Designing a minibinder for a WYL domain-containing protein

The target is a bacterial WYL domain-containing protein, possibly just one domain of it.

Target sequence: MHSTNYRRTLITVASDTRAQKGTEPPHGKGSIAERQYVLLHNREYQLTSDELIFTVYADRQGIPAQERGRALKEYYAQGRACLRSSPLAKSYGWGFHFDDDGLLALVPVDSQRYAELIEDDSVTKLPAMRSKRA

The starting minibinder, 76 residues long: MSEEELKHVRRMAEEVEKQIEEVKRMGYDTSKFEAKMKEIEENVNKLSFVDATVKLLGSLRNYEKVKKKLEKEAQQ

A model of the two together, with the target as the first chain:
């Protein structure tokens, strides 16, 4: 069983991001970024990364609730891209902070909380993937 | 909440209730889990689809953790 979960970690915005503040993705697109934003915004530390990523996948695939237990196991039978690949961190100015239990929150790059997490030596920092080659 | 969204939430709740019953049969005190499910049910008319989904996913995670712990202890 593979996992995308982290603990005591901040996924920082990509080094090549142009976003200067946490920016809401466009509405009505059904994009991965929009769906992740809707699930996480104002719901700090309620979901793990595995739950978030699978729920977005399952919703987009139209998987019925009663099939999701089996589908979850099948989905993570192989490695999956983690939130370092999320457009929220690559393009929209959102960090992902994981607590000691692996539950995550969005943290705007322009917030005091983001700055505090950057300076917190007990929090591992991992940058989001770059969108373009250097 | 639409009719289809409510159906989805009810089916998710059924899966969580199956986990509660399973760990109860293993001897675990499920009163805290049952109280959380009652809270969700009493507030279902006030919850958005997303809020209900997030709460039910958290409940399922907690029950799976307890189930695995109990299964591991039974093997010892």
């Amino acid at each position: 069983m593979h996992s995308t979960n982290y603990r005591r970690t901040l996924i920082t915005v990509a080094s090549d991001t142009r976003a200067q503040k946490g920016t809401e993705p466009p509405h009505g697109k059904g994009s991965i970024a929009e769906r992740q934003y809707v699930l996480l915004h104002n719901r700090e530390y309620q979901l793990t990364s595995d739950e978030l990523i699978f729920t977005v996948y399952a919703d987009r695939q139209g998987i019925p609730a009663q099939e999701r237990g089996r589908a979850l196991k099948e989905y993570y039978a192989q490695g999956r891209a983690c939130l370092r690949s999320s457009p929220l961190a690559k393009s929209y100015g959102w960090g992902f902070h994981f607590d000691d239990d692996g539950l995550l929150a969005l943290v705007p790059v322009d917030s005091q909380r983001y700055a505090e997490l950057i300076e917190d030596d007990s929090v591992t920092k991992l940058p989001a993937m770059r969108s373009k080659r250097a | 909440m639409s009719e289809e969204e409510l159906k989805h939430v009810r089916r998710m709740a059924e899966e969580v209730e199956k986990q509660i019953e399973e760990v109860k049969r293993m001897g675990y005190d499920t009163s805290k889990f049952e109280a959380k499910m009652k809270e969700i049910e009493e507030n279902v008319n006030k919850l958005s689809f997303v809020d209900a989904t997030v709460k039910l996913l958290g409940s399922l995670r907690n029950y799976e953790k307890v189930k695995k712990k109990l299964e591991k202890e039974a093997q010892q």

The site on the target combines helical residues (Val38, Leu39, Glu51, Thr55, Ala65, Gln66, Arg68), loop residues (Arg43, Gln46, Leu47, Thr48, Ile63, Pro64) and the strand residue Leu103. Every structure and binding verdict here comes from computation, not experiment. Each trial alters the parent sequence, meaning the best design so far, and is judged against it.

1. True or false: would R11T+D51L favor binding? Result: false; it is predicted to disfavor binding strongly. In the parent sequence, Arg11 rests against target Gln66, and Asp51 forms a salt bridge with target Arg43. The variant cannot be placed reliably. Leucine cannot keep that charge pair, a plausible cost, but the two substitutions are not tested separately.

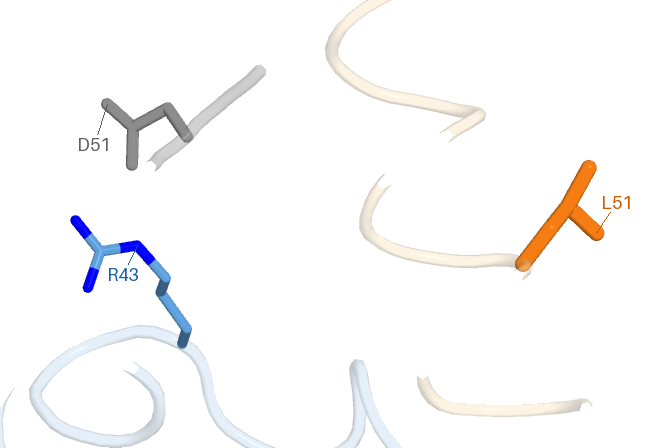
D51L overlaid on the parent's pose, with the old side chain gray, the new one orange and target Arg43 blue. The close-ups each come from a single predicted structure, whose polar contacts are dashed; the discussion ignores those that don't recur across predictions.

2. Does V54L compromise binding? Result: yes, predicted binding is badly compromised. Val54, on binder helix 3, nestles against target Arg43, Gln46 and Leu47, whereas leucine yields no dependable binding arrangement. Both are hydrophobic, so the longer, differently branched side chain probably fits poorly.

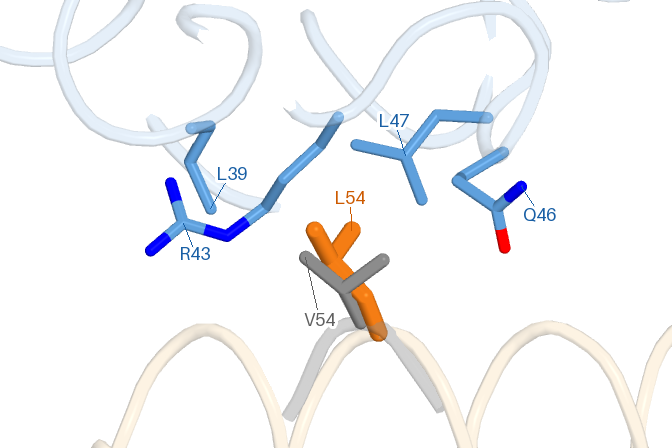
V54L overlaid on the parent's pose, among target Leu39, Arg43, Gln46 and Leu47.

3. True or false: does R11G make a weaker binder? Result: false; it makes a stronger one in the model. Arg11, on binder helix 1, lies against target Gln66, while glycine only grazes target Ala65 and Gln66. Removing the side chain may let the helix settle more comfortably. R11G is carried forward.

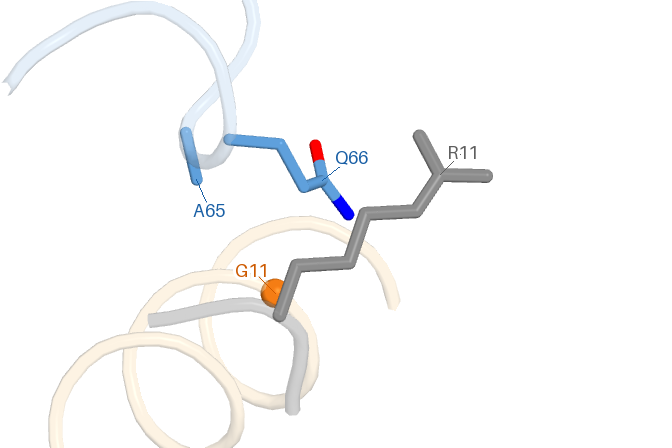
R11G beside target Ala65 and Gln66.

4. Is binding better after E41M, or not? Result: better, by prediction. Position 41, on binder helix 2, makes no lasting target contact as glutamate or methionine, so contacts do not explain the gain. E41M joins the parent sequence.

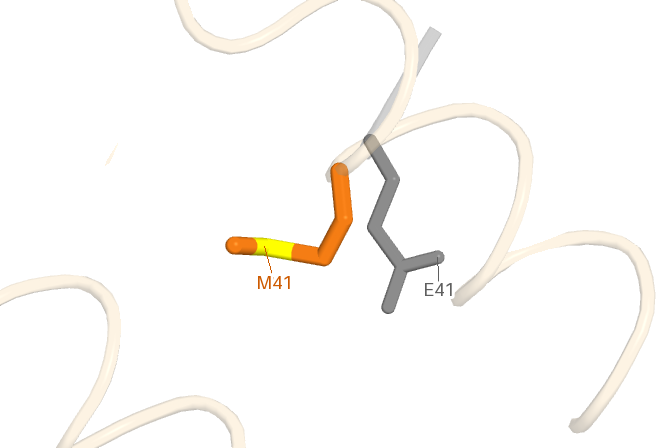
E41M, with no target residue close enough to draw.

5. What happens to affinity with H8I+R61L? Result: predicted affinity falls sharply. Binder His8 sits against target Ala65, and binder Arg61 makes a salt bridge with target Glu51. With both replaced by hydrophobic residues, no trustworthy complex emerges. Losing the bridge may matter, but either substitution could be responsible.

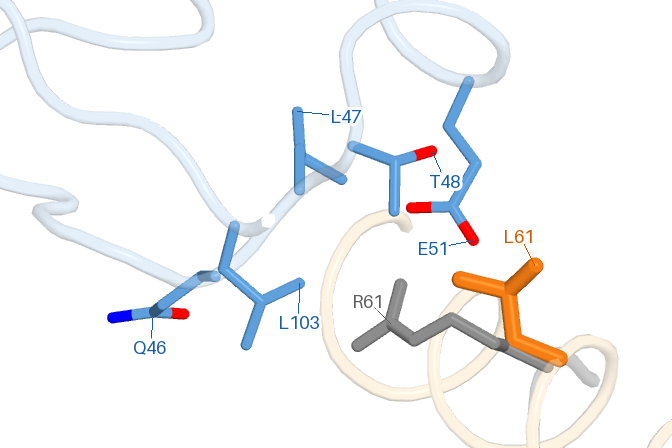
R61L overlaid on the parent's pose, near target Gln46, Leu47 and Glu51.

6. Does E14Q reduce affinity? Result: no, computed affinity seems steady. Binder residue 14 only brushes target Gln66 before and after, suggesting that its negative charge contributes little. The parent sequence keeps Glu14.

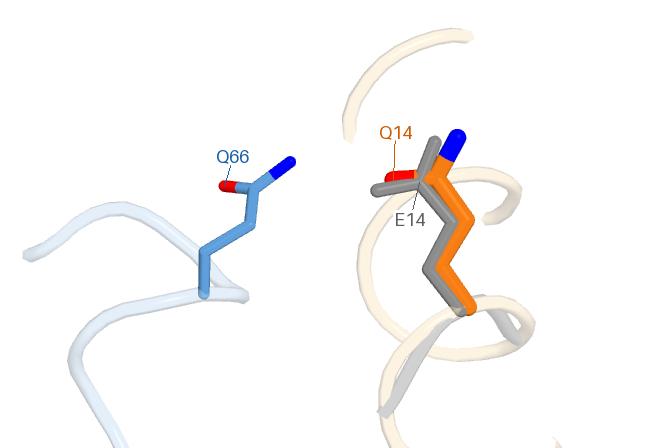
E14Q beside target Gln66.

7. True or false: would E15Q favor binding? Result: false; modelled binding is much worse. Binder Glu15 leans on target Gln66, and the glutamine variant has no reliable placement. The two side chains are similar in size, which points to a role for glutamate's charge or hydrogen-bonding pattern.

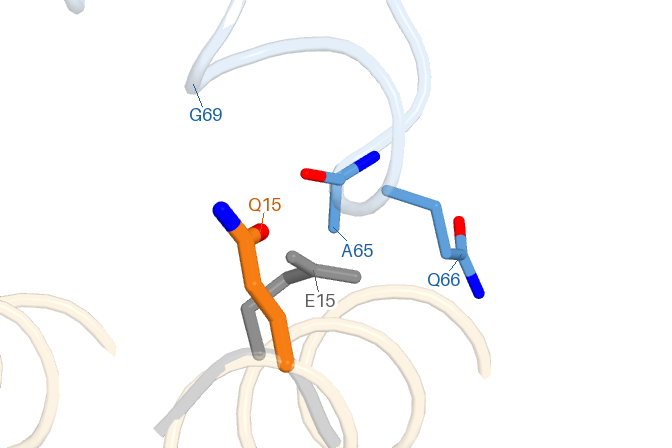
E15Q overlaid on the parent's pose, near target Ala65, Gln66 and Gly69.

8. Does E15I+L57Y compromise binding? Result: yes, severely, according to the prediction. Binder Ile15 only skims target Ala65 and Gln66, giving up glutamate's firmer contact with Gln66. Binder Tyr57 keeps leucine's contact with target Leu47, reaches target Glu51 and Thr55, and hydrogen-bonds to the latter. These additions do not rescue the pair, and the blame cannot be divided.

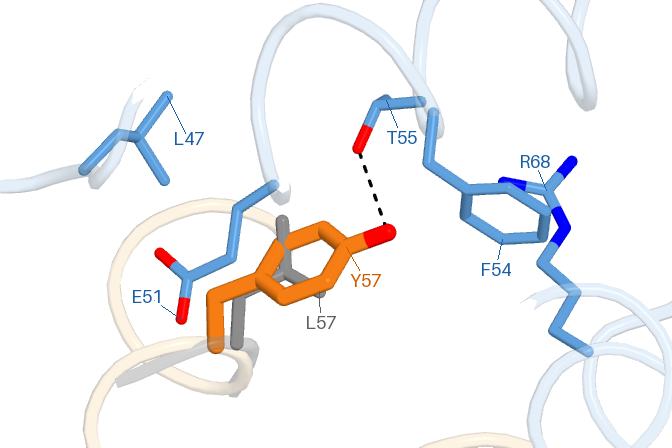
L57Y among target Leu47, Glu51, Phe54, Thr55 and Arg68.

9. True or false: does E14R+V50M make a weaker binder? Result: true, it is expected to be far weaker. Binder Glu14 hardly meets target Gln66, while binder Val50 tucks against target Val38, Leu39 and Arg43. The variant's placement is uncertain. Methionine may crowd that patch, though an effect of the new arginine cannot be excluded.

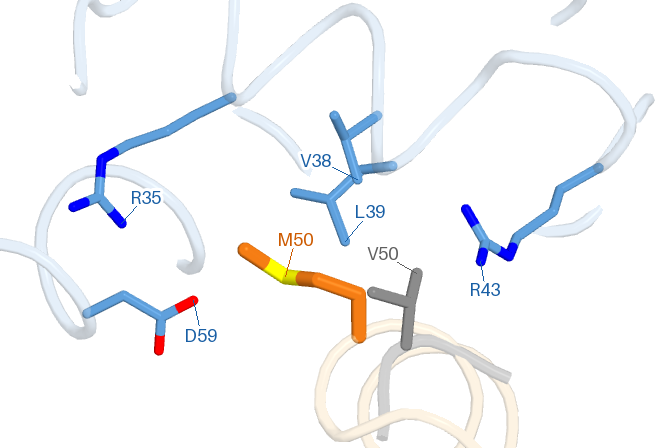
V50M near target Val38, Leu39 and Arg43.

10. Is binding better after R61E, or not? Result: not; predicted binding is far worse. Binder Arg61 both packs against target Glu51 and pairs with its charge, and the reversal leaves no convincing complex. The likely reason is that repulsion between two acids replaces an attraction.

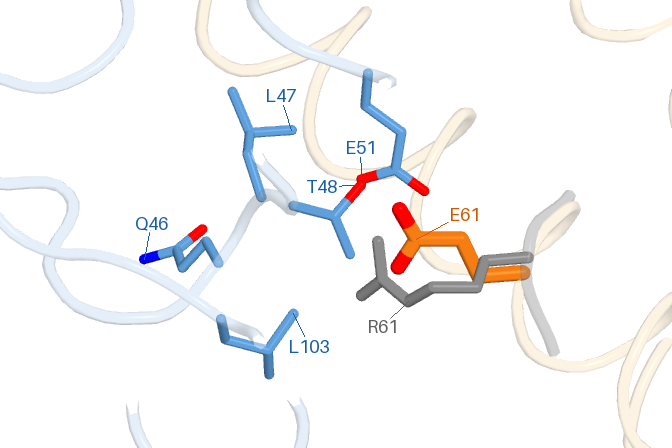
R61E overlaid on the parent's pose, near target Leu47, Thr48 and Glu51.

11. What happens to affinity when R25K is introduced? Result: computed affinity holds about steady. Neither arginine nor lysine at this spot on binder helix 1 consistently touches the target, and the positive charge is preserved. The parent sequence keeps Arg25.

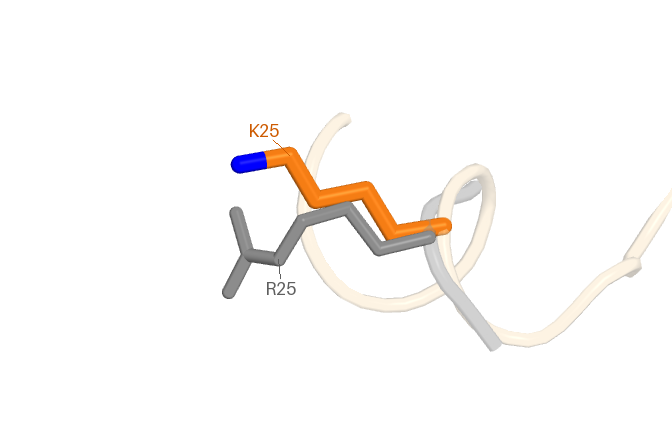
R25K, with no target residue near enough to show.

12. Does G11R reduce affinity? Result: yes, modelled affinity seems to drop steeply. Binder Gly11 lightly touches target Ala65 and Gln66, and restoring arginine leaves the complex poorly defined. This fits a preference for minimal bulk, although the starting design did dock with Arg11, before E41M was added. Contacts do not explain that difference.

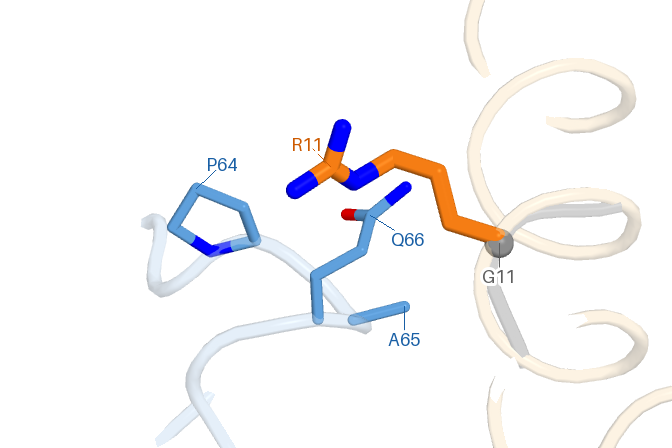
G11R overlaid on the parent's pose, near target Pro64, Ala65 and Gln66.

13. True or false: would G11N favor binding? Result: false; it is predicted to disfavor binding heavily. Binder Asn11 loses glycine's light touch on target Ala65 and Gln66 and finds no stable partner. Even a modest polar side chain may disturb how helix 1 approaches the target.

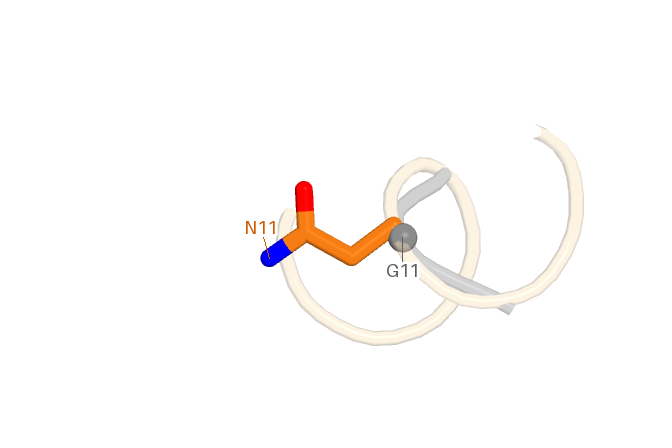
G11N, with the old binder overlaid on the new pose and no target residue close enough to draw.

14. Does G58A compromise binding? Result: no, predicted binding is essentially intact. Gly58, on binder helix 3, has no regular target contact, and alanine just reaches target Gln46. There appears to be room for a methyl group but little reward, so the parent sequence keeps glycine.

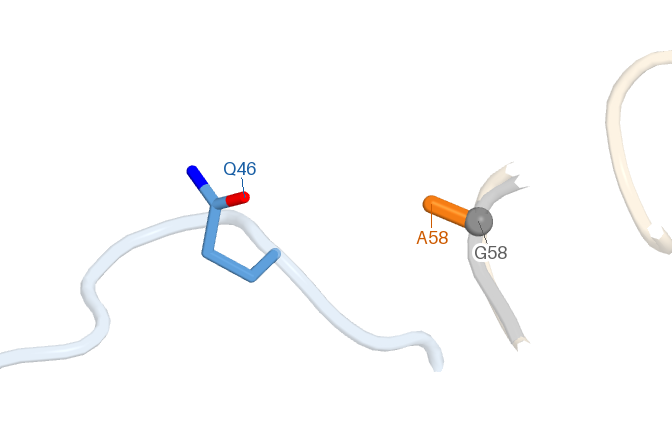
G58A beside target Gln46.

15. True or false: does L57F make a weaker binder? Result: true, much weaker in the model. Binder Leu57 makes a hydrophobic contact with target Leu47, while the phenylalanine variant cannot be positioned with confidence. A rigid aromatic ring may suit this spot poorly, which would also fit the tyrosine variant in trial 8.

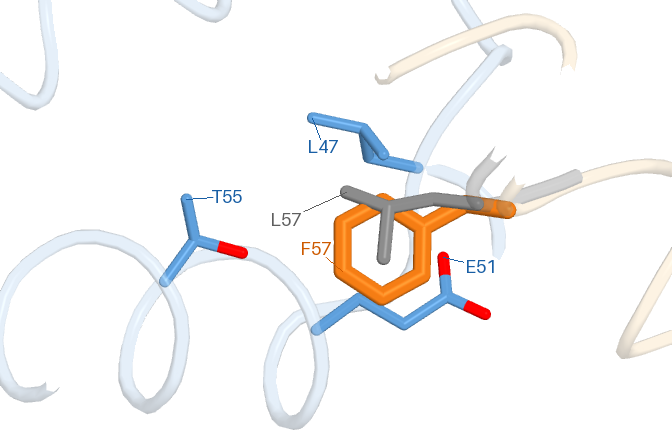
L57F near target Leu47, Glu51 and Thr55.

16. Is binding better after M12Q, or not? Result: not; it is computed to be far worse. Met12, on binder helix 1, lies against target Ala65, and glutamine gives no dependable docking. A polar amide is probably a poorer partner for alanine's methyl group than methionine is.

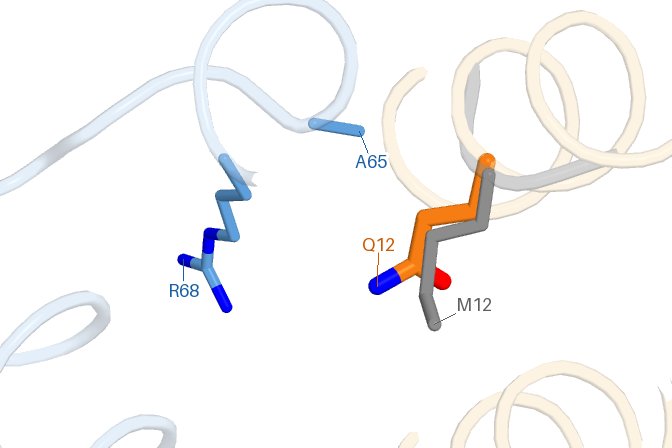
M12Q overlaid on the parent's pose, near target Ala65 and Arg68.

17. What happens to affinity with V50F? Result: expected affinity falls a long way. Binder Val50 fits against target Val38, Leu39 and Arg43, but with phenylalanine no clear binding arrangement is found. The patch is partly hydrophobic, so excess bulk is a likelier problem than polarity.

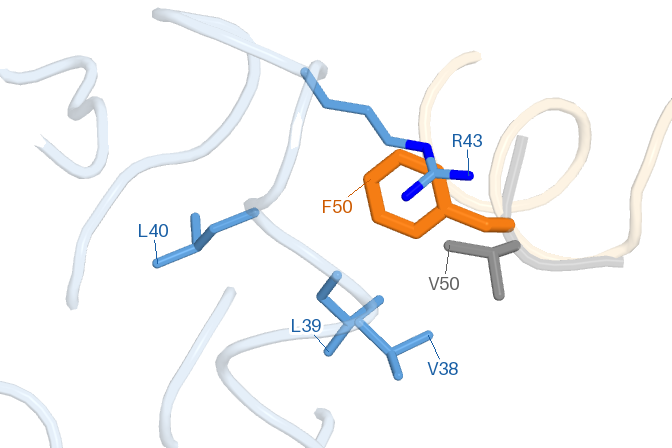
V50F overlaid on the parent's pose, among target Val38, Leu39, Leu40 and Arg43.

18. Does V50S reduce affinity? Result: no, predicted affinity seems about level. Binder Ser50 touches target Val38, Leu39 and Arg43 more faintly than valine does. Alongside the phenylalanine and methionine variants, this suggests that staying small matters more here than being hydrophobic. The parent sequence keeps Val50.

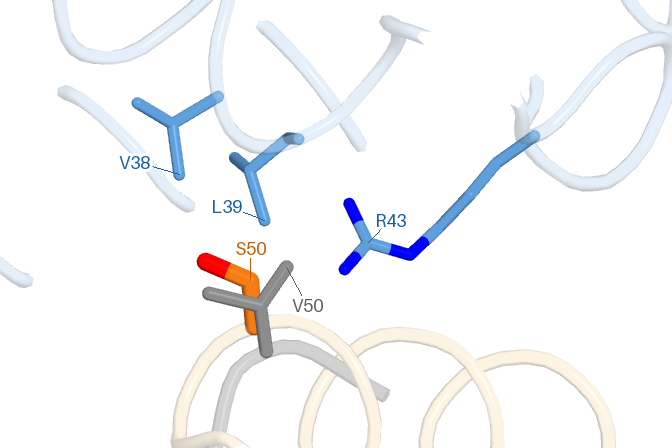
V50S beside target Val38, Leu39 and Arg43.

19. True or false: would M37L+Y63L favor binding? Result: true; modelled binding improves. Binder positions 37 (helix 2) and 63 (helix 3) have no persistent target contact before or after, so the contacts offer no explanation. Packing within the binder may change, but neither substitution can be credited alone. Both are carried forward.

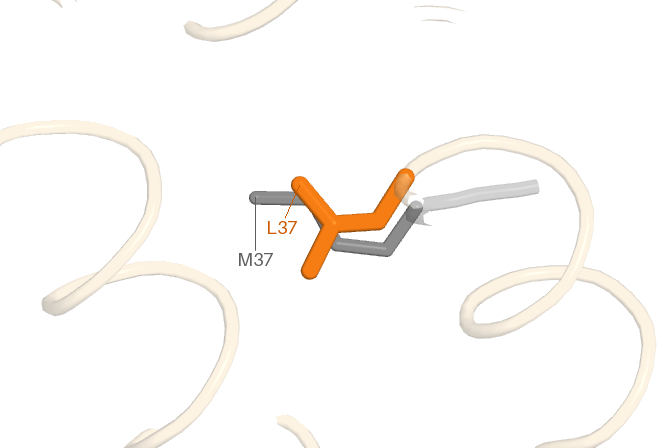
M37L, with no target residue within drawing distance.

The best design overall is that of trial 19, which carries R11G+M37L+E41M+Y63L. It is predicted to bind far better than the starting design, and its interface is modelled with confidence.

Final sequence: MSEEELKHVRGMAEEVEKQIEEVKRMGYDTSKFEAKLKEIMENVNKLSFVDATVKLLGSLRNLEKVKKKLEKEAQQ

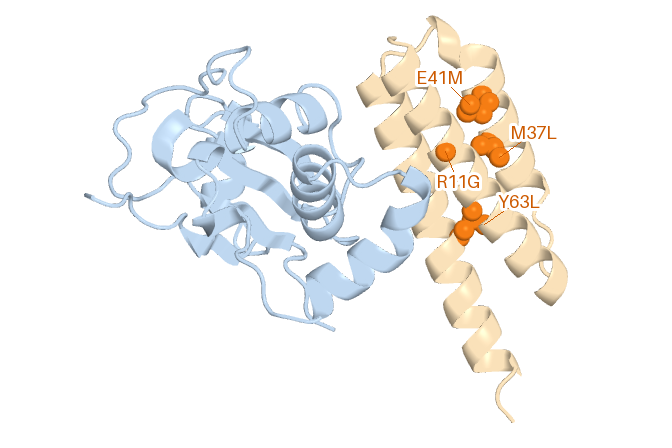
The whole final complex, with the target pale blue, the binder pale orange and the side chains that differ from the start as orange spheres.

What does this target want from a binder? On binder helix 3, the predictions favor a small residue at 50 against target Val38, Leu39 and Arg43, valine at 54 against target Arg43, Gln46 and Leu47, and leucine at 57 against target Leu47. Two salt bridges accompany this packing: binder Asp51 with target Arg43, and binder Arg61 with target Glu51. Only the second is tested by a single substitution.

On binder helix 1, they favor glycine at 11, methionine at 12 and glutamate at 15, facing target Ala65 and Gln66. Binder His8 rests on target Ala65 and Arg68 in the final model, though its own contribution is never isolated. The changes to avoid, by these predictions, are extra bulk at binder positions 11, 50, 54 and 57, glutamine at 12 or 15, and an acid at 61. Away from the interface, they also favor binder Met41 and the Leu37 and Leu63 pair, so positions that do not touch the target deserve attention too.